Mutations in a nanobody directed at a TOBE-like domain

The nanobody covered a surface of strands and adjoining loops on a TOBE-like domain-containing protein from Aliarcobacter butzleri, where hydrophobic side chains lay among lysines and exposed backbone. All structures were computed, as was every verdict on whether a mutation strengthened, weakened or maintained binding; nothing was measured.

Target sequence: MIRPHELEIISVNDKEAILQAKVKYIQLAGSFVKIDLSHLNDETKTLMVEISHSEFKEKNIQKGNIVGIRPRTLRTFEDGAGI

Starting nanobody: QVQLQESGGGLVQAGGSLRLTCALSERNSDIYTMGWFRQPPGKEREFVASLFLDTGITHYTDSVKGRFTISRDNAENTLYLQMNSLKTEDTAVYYCAAVGFSPPRRSSADFYWGQGTQVTVSS

Here is the predicted structure of the unmutated complex.
Amino acid sequence: MIRPHELEIISVNDKEAILQAKVKYIQLAGSFVKIDLSHLNDETKTLMVEISHSEFKEKNIQKGNIVGIRPRTLRTFEDGAGI
Amino acid sequence: QVQLQESGGGLVQAGGSLRLTCALSERNSDIYTMGWFRQPPGKEREFVASLFLDTGITHYTDSVKGRFTISRDNAENTLYLQMNSLKTEDTAVYYCAAVGFSPPRRSSADFYWGQGTQVTVSS
Repeated sequence: MIRPHELEIISVNDKEAILQAKVKYIQLAGSFVKIDLSHLNDETKTLMVEISHSEFKEKNIQKGNIVGIRPRTLRTFEDGAGI
Repeated sequence: QVQLQESGGGLVQAGGSLRLTCALSERNSDIYTMGWFRQPPGKEREFVASLFLDTGITHYTDSVKGRFTISRDNAENTLYLQMNSLKTEDTAVYYCAAVGFSPPRRSSADFYWGQGTQVTVSS
């Protein structure tokens, strides 16, 4: 089982998108942005991804977007430099 | 409880072929995607290939496209990676991965990794 903060949201068209999902709700929590998503073909199958506020601003994620998801272990620490 | 076990790695000369195998312990999880990742020496784990189980659609990283083929045998609950025309830069630990949802934990993804199998390509 992977935790919500161990997942990354990427473009649905990215070859590394191993799961495709639709953004249902976005919650601006103090430490993180919590993003609730559903499977494209079954809205009863949901997941939550947690990202940083800087990552959220960078990726311009909005309710209704179709996004790709991959594990964060594919990234280096330098990727978090932008806002 | 999905468990992944890779096999088929080894030492091979450049230009050679290997077939990696990933056995799943159970088929009754809501697994949507399976894939292969690799970790070259001194580098981060990187994407190699994926297979969407419901559509059969596959994706490959550019460096392996045309040389590697991902496939599945539903009868044996097994994922394969056929690696042809191997290059020294393909040297890495190869990991099998699966992603799905398991009731009642619909609020989180179930992402599973294997233990890895070493592939070494010599010139």

Residues were numbered sequentially along each chain, without an antibody numbering scheme. In the starting model, the nanobody's Thr33, Phe37, Phe47, Phe52, Val99 and Phe111 surrounded target Ile18, while its Phe101 lay against Leu19, His39 and Lys45 to Leu47. Nanobody Asp30 and Asp62 formed salt bridges with target Lys45 and Lys15, respectively. Each candidate was made from, and compared with, the best design so far. All mutations were in the nanobody.

S107Y, in CDR3, ranked about level with the starting design and was not kept. Serine had made a backbone hydrogen bond with target Met48, whereas tyrosine rested on Met1 and Arg3 in a shifted pose. Gains elsewhere, including a salt bridge from nanobody Glu44 to target Arg75, may have balanced lost contacts with Leu19 and Pro71.

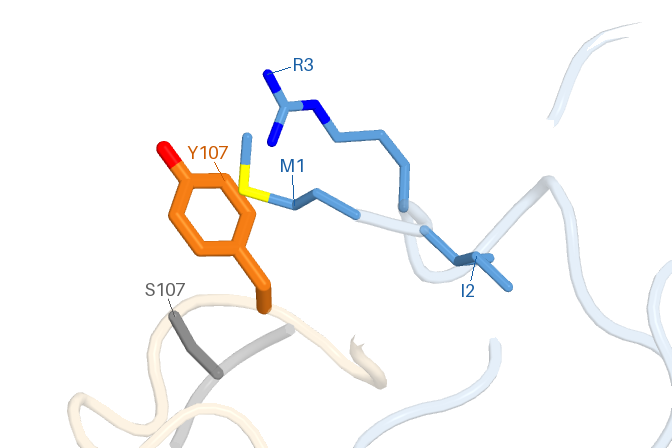
S107Y near target Met1, Ile2 and Arg3, with the old binder laid onto the new pose (old side chain gray, new one orange, target residues blue). Only one of the repeated predictions is pictured each time, with dashes for its possible hydrogen bonds; some don't hold up in repeat predictions, and the text doesn't count them.

A candidate combining F52S, R106G and F111A ranked worse and was dropped. Phe52 in CDR2 had touched target Ile18 and Gln20; in CDR3, Arg106 had a backbone hydrogen bond to Thr46, and Phe111 met Ile2, Ile18 and Pro71. No reliable pose emerged, plausibly because two aromatic contacts disappeared at once.

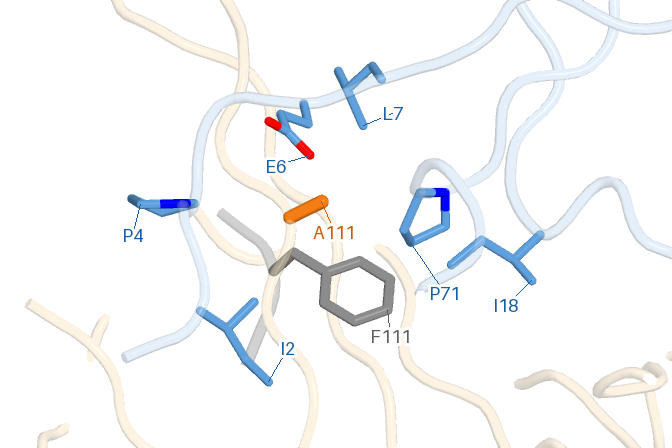
F111A with target Ile2, Leu7, Ile18 and Pro71.

F52N made the nanobody less likely to bind, by the model, and was rejected. The complex could not be placed with confidence. A small polar amide was probably a poor substitute for the ring that had covered target Ile18 and Gln20.

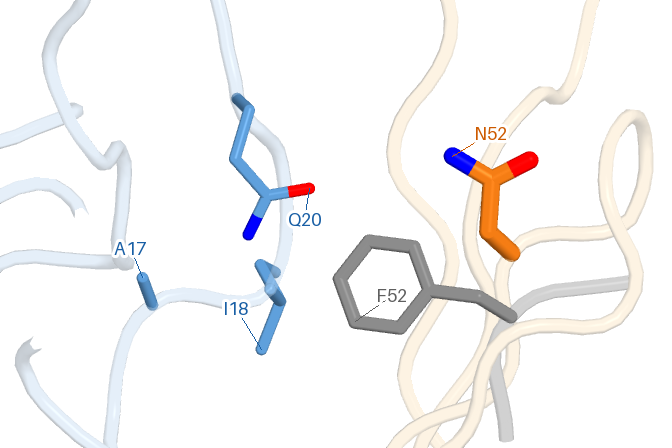
F52N beside target Ala17, Ile18 and Gln20.

D110N, in CDR3, ranked far better and became the best design so far. Aspartate had only grazed target Met1, asparagine had no persistent partner in this model, and nanobody Tyr32 lost contact with target Leu19. The contacts did not explain the gain; removing a negative charge while preserving side-chain size may have suited the loop or its surroundings.

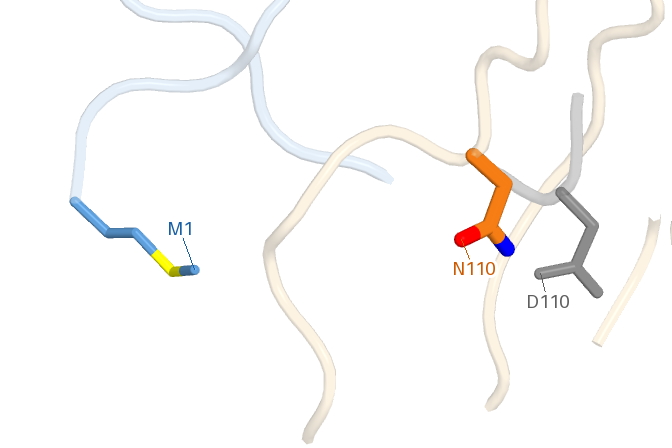
D110N near target Met1.

Together, Y32F, F101Y and S108N were predicted to be very harmful and were discarded. Tyr32 in CDR1 had touched target His39, while Ser108 in CDR3 had no regular partner. Phe101 had been enclosed by Leu19, Ala21, Ser38, His39, Lys45, Thr46 and Leu47, perhaps leaving no room for a hydroxyl. With no dependable pose, the cause remained uncertain.

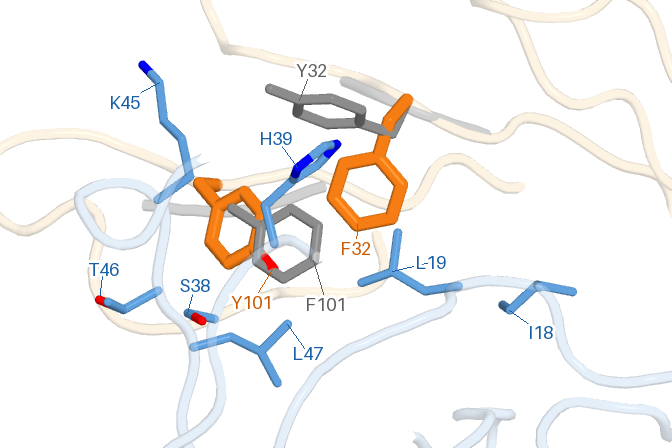
F101Y and Y32F laid onto the earlier pose, near target Leu19, His39, Lys45 and Leu47.

The CDR3 pair F101H and S102A ranked worse and was not retained. Histidine kept only target Lys45 from the phenylalanine's broad set of partners, and Ala102 lacked the serine's backbone bond to Thr46. The pose shifted so that nanobody Ser107 and Ala109 bonded to Thr46 instead, apparently without making up for the lost packing.

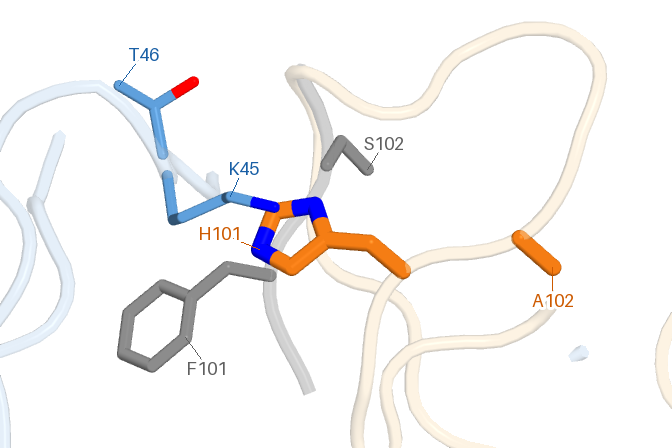
F101H and S102A near target Lys45 and Thr46, with the old binder laid onto the new pose.

With Y32K, the candidate was less likely to bind, by the model, and was set aside. Lysine touched target His39 as tyrosine had, but brought a positive charge close to target Lys45. Repulsion in this arrangement may have caused the decline.

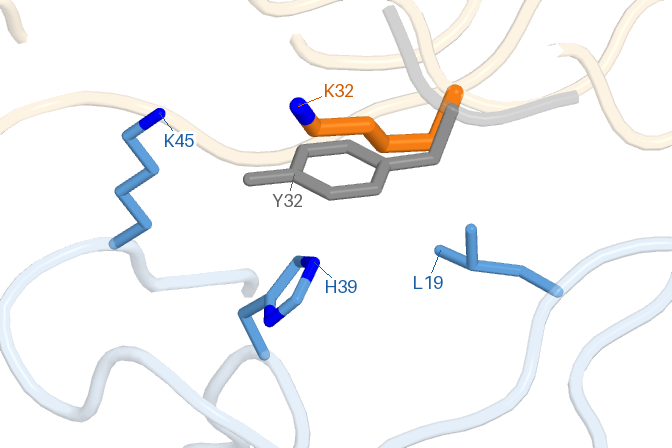
Y32K with target Leu19, His39 and Lys45.

P104G with F111L, both in CDR3, was predicted to be helpful and joined D110N in the best design so far. Proline had rested on target Thr44; glycine, which is flexible and has the backbone NH that proline lacks, formed hydrogen bonds with Thr44 and Thr46. Leu111 kept the phenylalanine's contacts with Leu7 and Pro71 but gave up Ile18. The new bonds offered a plausible explanation, although neither mutation was tested alone.

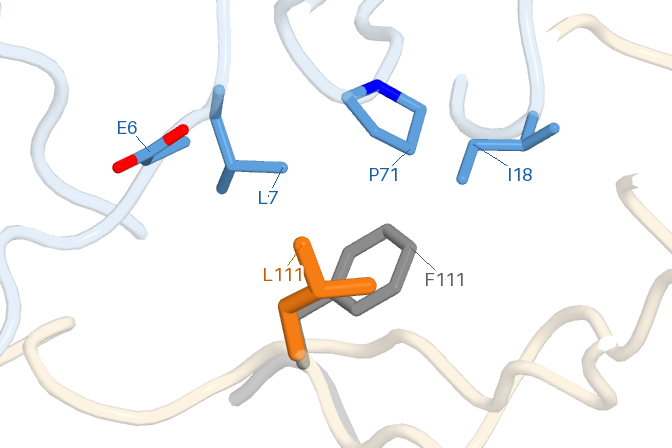
F111L with target Glu6, Leu7, Ile18 and Pro71.

The combination F52I, V99W and S107L ranked far worse and was abandoned. Phe52 had lain on target Ile18, Val99 in CDR3 on Ile18 and Leu19, and Ser107 lightly against Met48. The pose became uncertain. Loss of the ring at 52 and crowding by tryptophan at 99 were both possible causes.

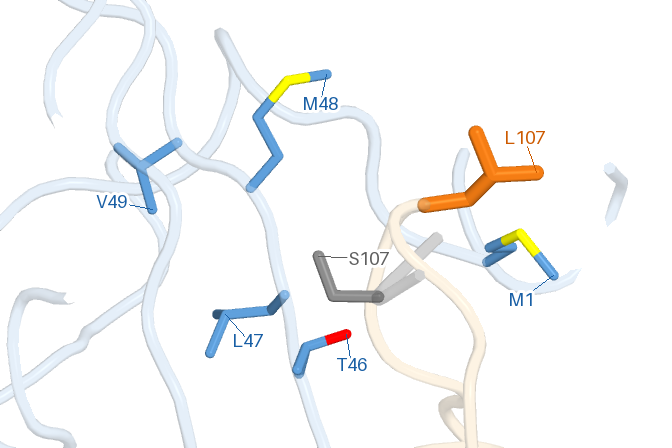
S107L near target Met1, Thr46, Leu47 and Met48.

S50V, F101I and G104Y left the nanobody much less likely to bind, by the model, and none was kept. Ser50 in CDR2 had only brushed target Ile18, but the other mutations replaced the enclosed ring and the glycine bonded to Thr44 and Thr46. Either could have disturbed CDR3; no trustworthy pose was available to check.

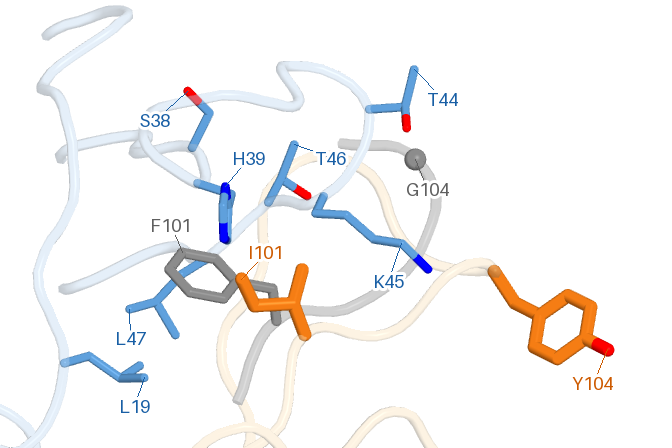
F101I and G104Y laid onto the earlier pose, near target Leu19, His39, Thr44 and Thr46.

A candidate carrying S50N, S102N and L111V ranked far worse and was rejected. Ser50 had been close to target Ile18, Ser102 had paired with the Thr46 backbone, and Leu111 had covered Leu7 and Pro71. Valine may have been too short for that patch, but the unresolved pose and simultaneous changes prevented attribution.

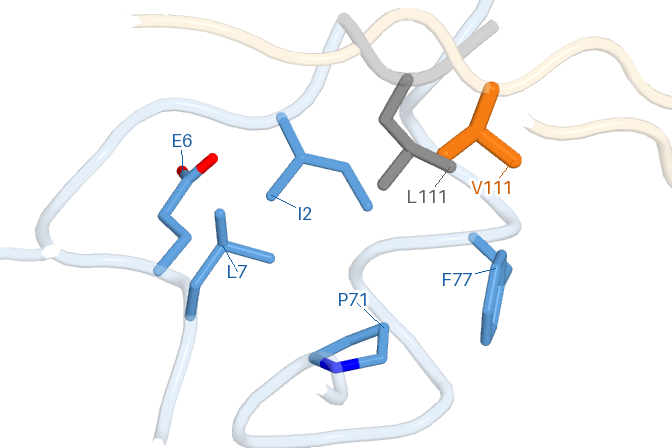
L111V with target Glu6, Leu7 and Pro71.

F101L with S107V was predicted to be strongly harmful and was not adopted. Leucine retained target Leu19, His39, Lys45 and Leu47 but missed Ala21, Ser38 and Thr46, suggesting that it filled the site less completely than phenylalanine. Val107 traded serine's faint contact with Met48 for a backbone bond to Leu47, while nanobody Leu111 lost target Leu7.

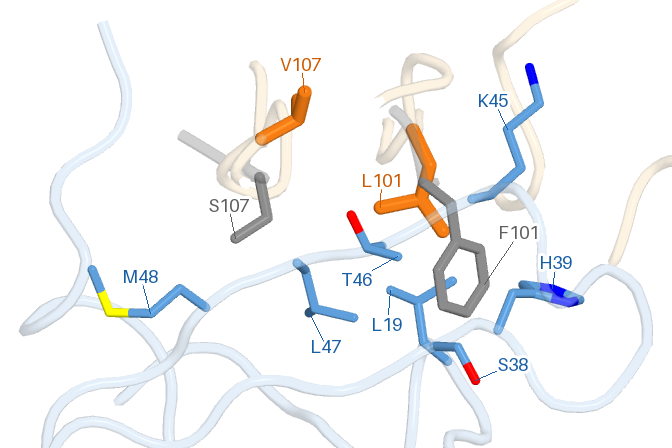
F101L and S107V with target Leu19, His39 and Thr46 to Met48.

I57T, in CDR2, was predicted to be harmless, and the best design so far stood. Neither side chain consistently touched the target, which probably explained the tolerance. Nanobody Ala109 gained target Leu7, while Asn110 lost a contact with Leu47 seen in the parent's model.

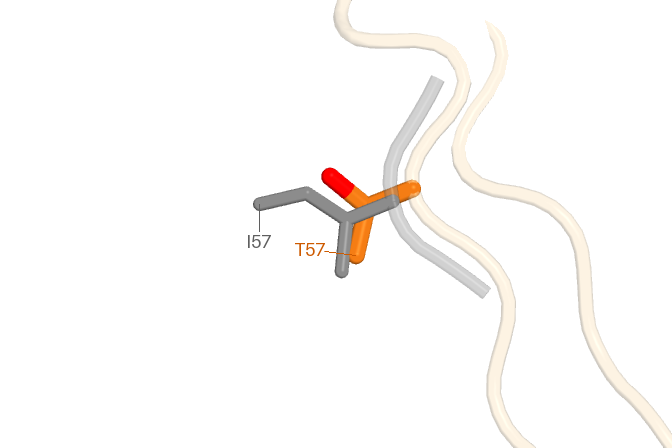
I57T, with no target residue close enough to be drawn.

F101M and S107F together ranked far worse and were dropped. Methionine reached only target Leu19, His39 and Leu47, again fewer partners than the ring. Phe107 lay on Met1 and Arg3 instead of near Met48, and the shifted pose took framework Phe37 off target Ile18 and Pro71. Since tyrosine at 107 had been tolerated in the starting design, position 101 was the likelier cause.

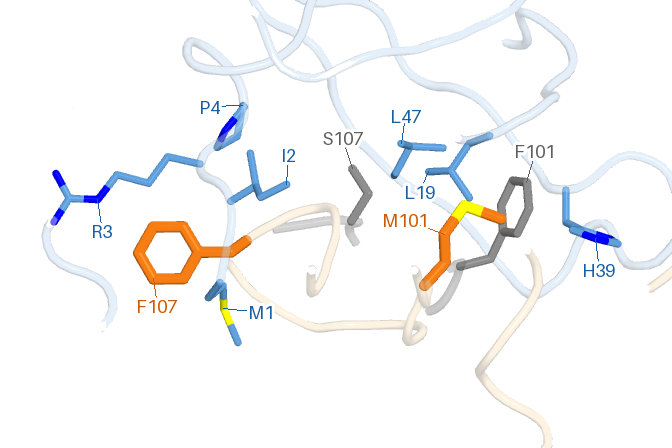
F101M and S107F with target Met1, Arg3, Leu19, His39 and Leu47.

S102G left the ranking essentially unchanged and was not carried forward. Glycine preserved the backbone pairing with target Thr46 and added another hydrogen bond to it, suggesting that the main chain mattered more here than the serine hydroxyl.

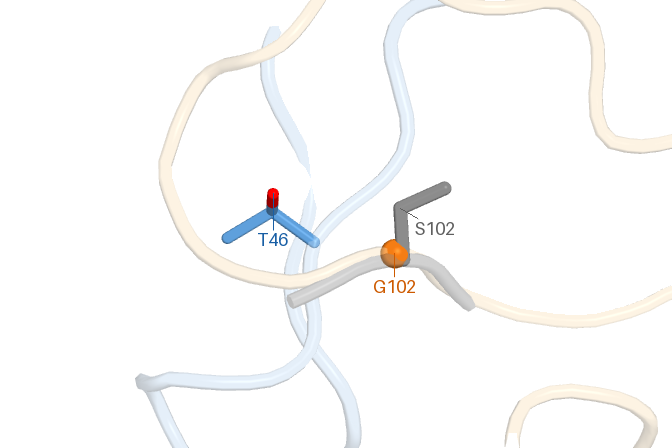
S102G beside target Thr46.

With R106S, the nanobody was about as likely to bind, by the model, and its parent was retained. Arginine had by then made only glancing contact with target Thr46, and serine had no lasting contact, so little was probably at stake. Nanobody Asn110 again lost target Leu47 without evident cost.

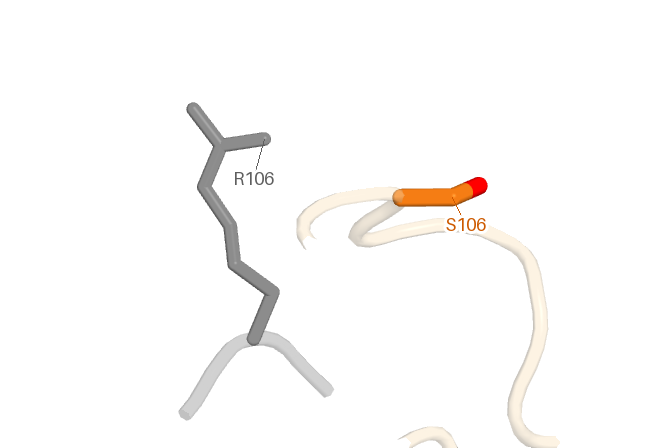
R106S, with the old binder laid onto the new pose and no target residue close enough to be drawn.

N110M was predicted to be very harmful and was discarded. Asparagine had rested on target Leu47, whereas methionine reached Met1 in a shifted pose, with nanobody Phe37 losing target Ile18 and Pro71. Taken with D110N, this suggested a preference for a compact, neutral polar side chain.

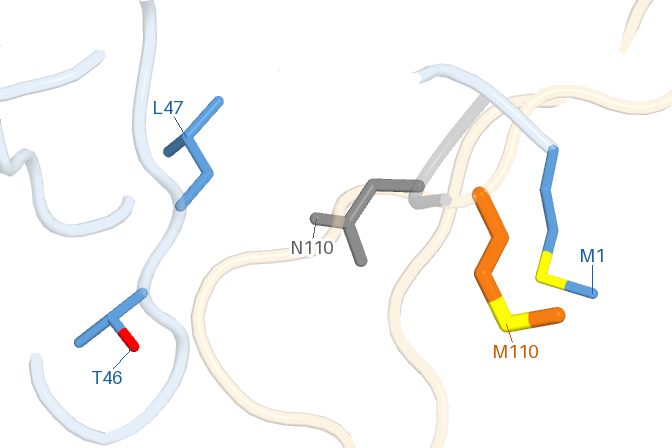
N110M with target Met1, Thr46 and Leu47.

The CDR1 mutations D30N, Y32K and T33G ranked better and were all carried forward. Asn30 gave up the salt bridge and only skimmed target Lys45. Gly33 lost threonine's packing and hydrogen bond to Ile18, while Lys32 touched Leu19 as well as His39. Y32K alone had been predicted to be harmful in an earlier design, but here its close approach to Lys45 was not seen. The neighboring changes may have let the loop settle differently, though their contributions were not separated.

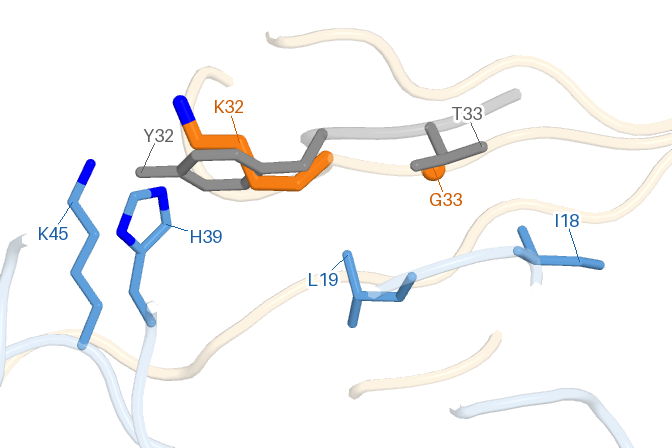
Y32K and T33G with target Ile18, Leu19, His39 and Lys45.

G33Y with V99L made binding much less likely, by the model, and was rejected. Glycine had sat lightly against target Ile18 and Leu19; tyrosine pressed on Ile18. Leu99 kept those two partners but lost valine's contacts with Leu7 and Pro71. The pose shifted and nanobody Lys32 left target His39, consistent with crowding by the larger side chains.

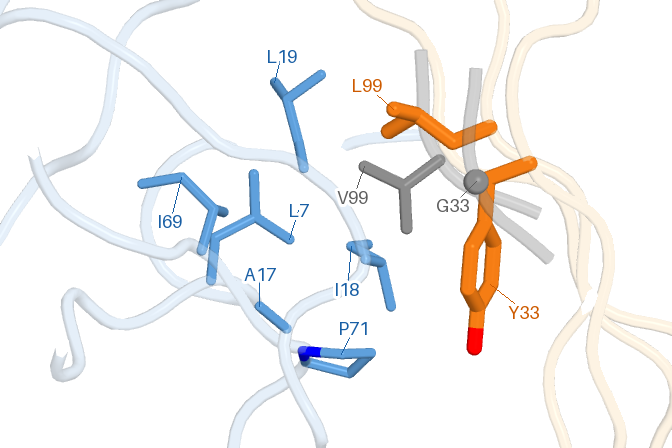
V99L and G33Y with target Leu7, Ile18, Leu19 and Pro71.

The best design overall carried D30N, Y32K, T33G, P104G, D110N and F111L. It ranked far better than the start, and its interface was confidently predicted.

Final nanobody: QVQLQESGGGLVQAGGSLRLTCALSERNSNIKGMGWFRQPPGKEREFVASLFLDTGITHYTDSVKGRFTISRDNAENTLYLQMNSLKTEDTAVYYCAAVGFSPGRRSSANLYWGQGTQVTVSS

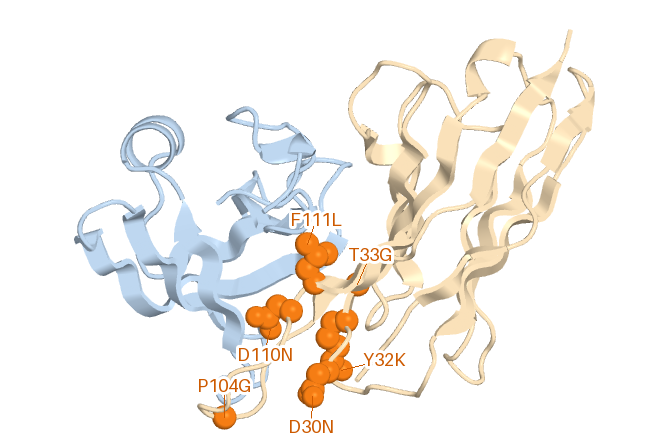
The final complex, with the target pale blue, the binder pale orange and side chains differing from the start as orange spheres.

The predictions favored close hydrophobic coverage of this target: nanobody Phe101 between Leu19, His39 and Leu47, Phe52 over Ile18 and Gln20, and Val99 and Leu111 against Leu7 and Pro71. Every candidate replacing Phe101, Phe52 or Val99 ranked lower, although only Phe52 was changed alone. Framework Phe37 and Trp113 also covered target Pro71 and Thr73, and Asp62 paired with target Lys15.

The model also favored backbone hydrogen bonds to target Thr44 and Thr46, supplied by serine or glycine at nanobody position 102 and glycine at 104, together with asparagine rather than aspartate or methionine at 110. Positions 57 and 106 tolerated the small polar replacements tried, and lysine at 32 was favored only in combination with Asn30 and Gly33. The predictions argued against extra bulk at 33 and 99, a positive charge close to target Lys45, and loss of the aromatic rings at 52 and 101.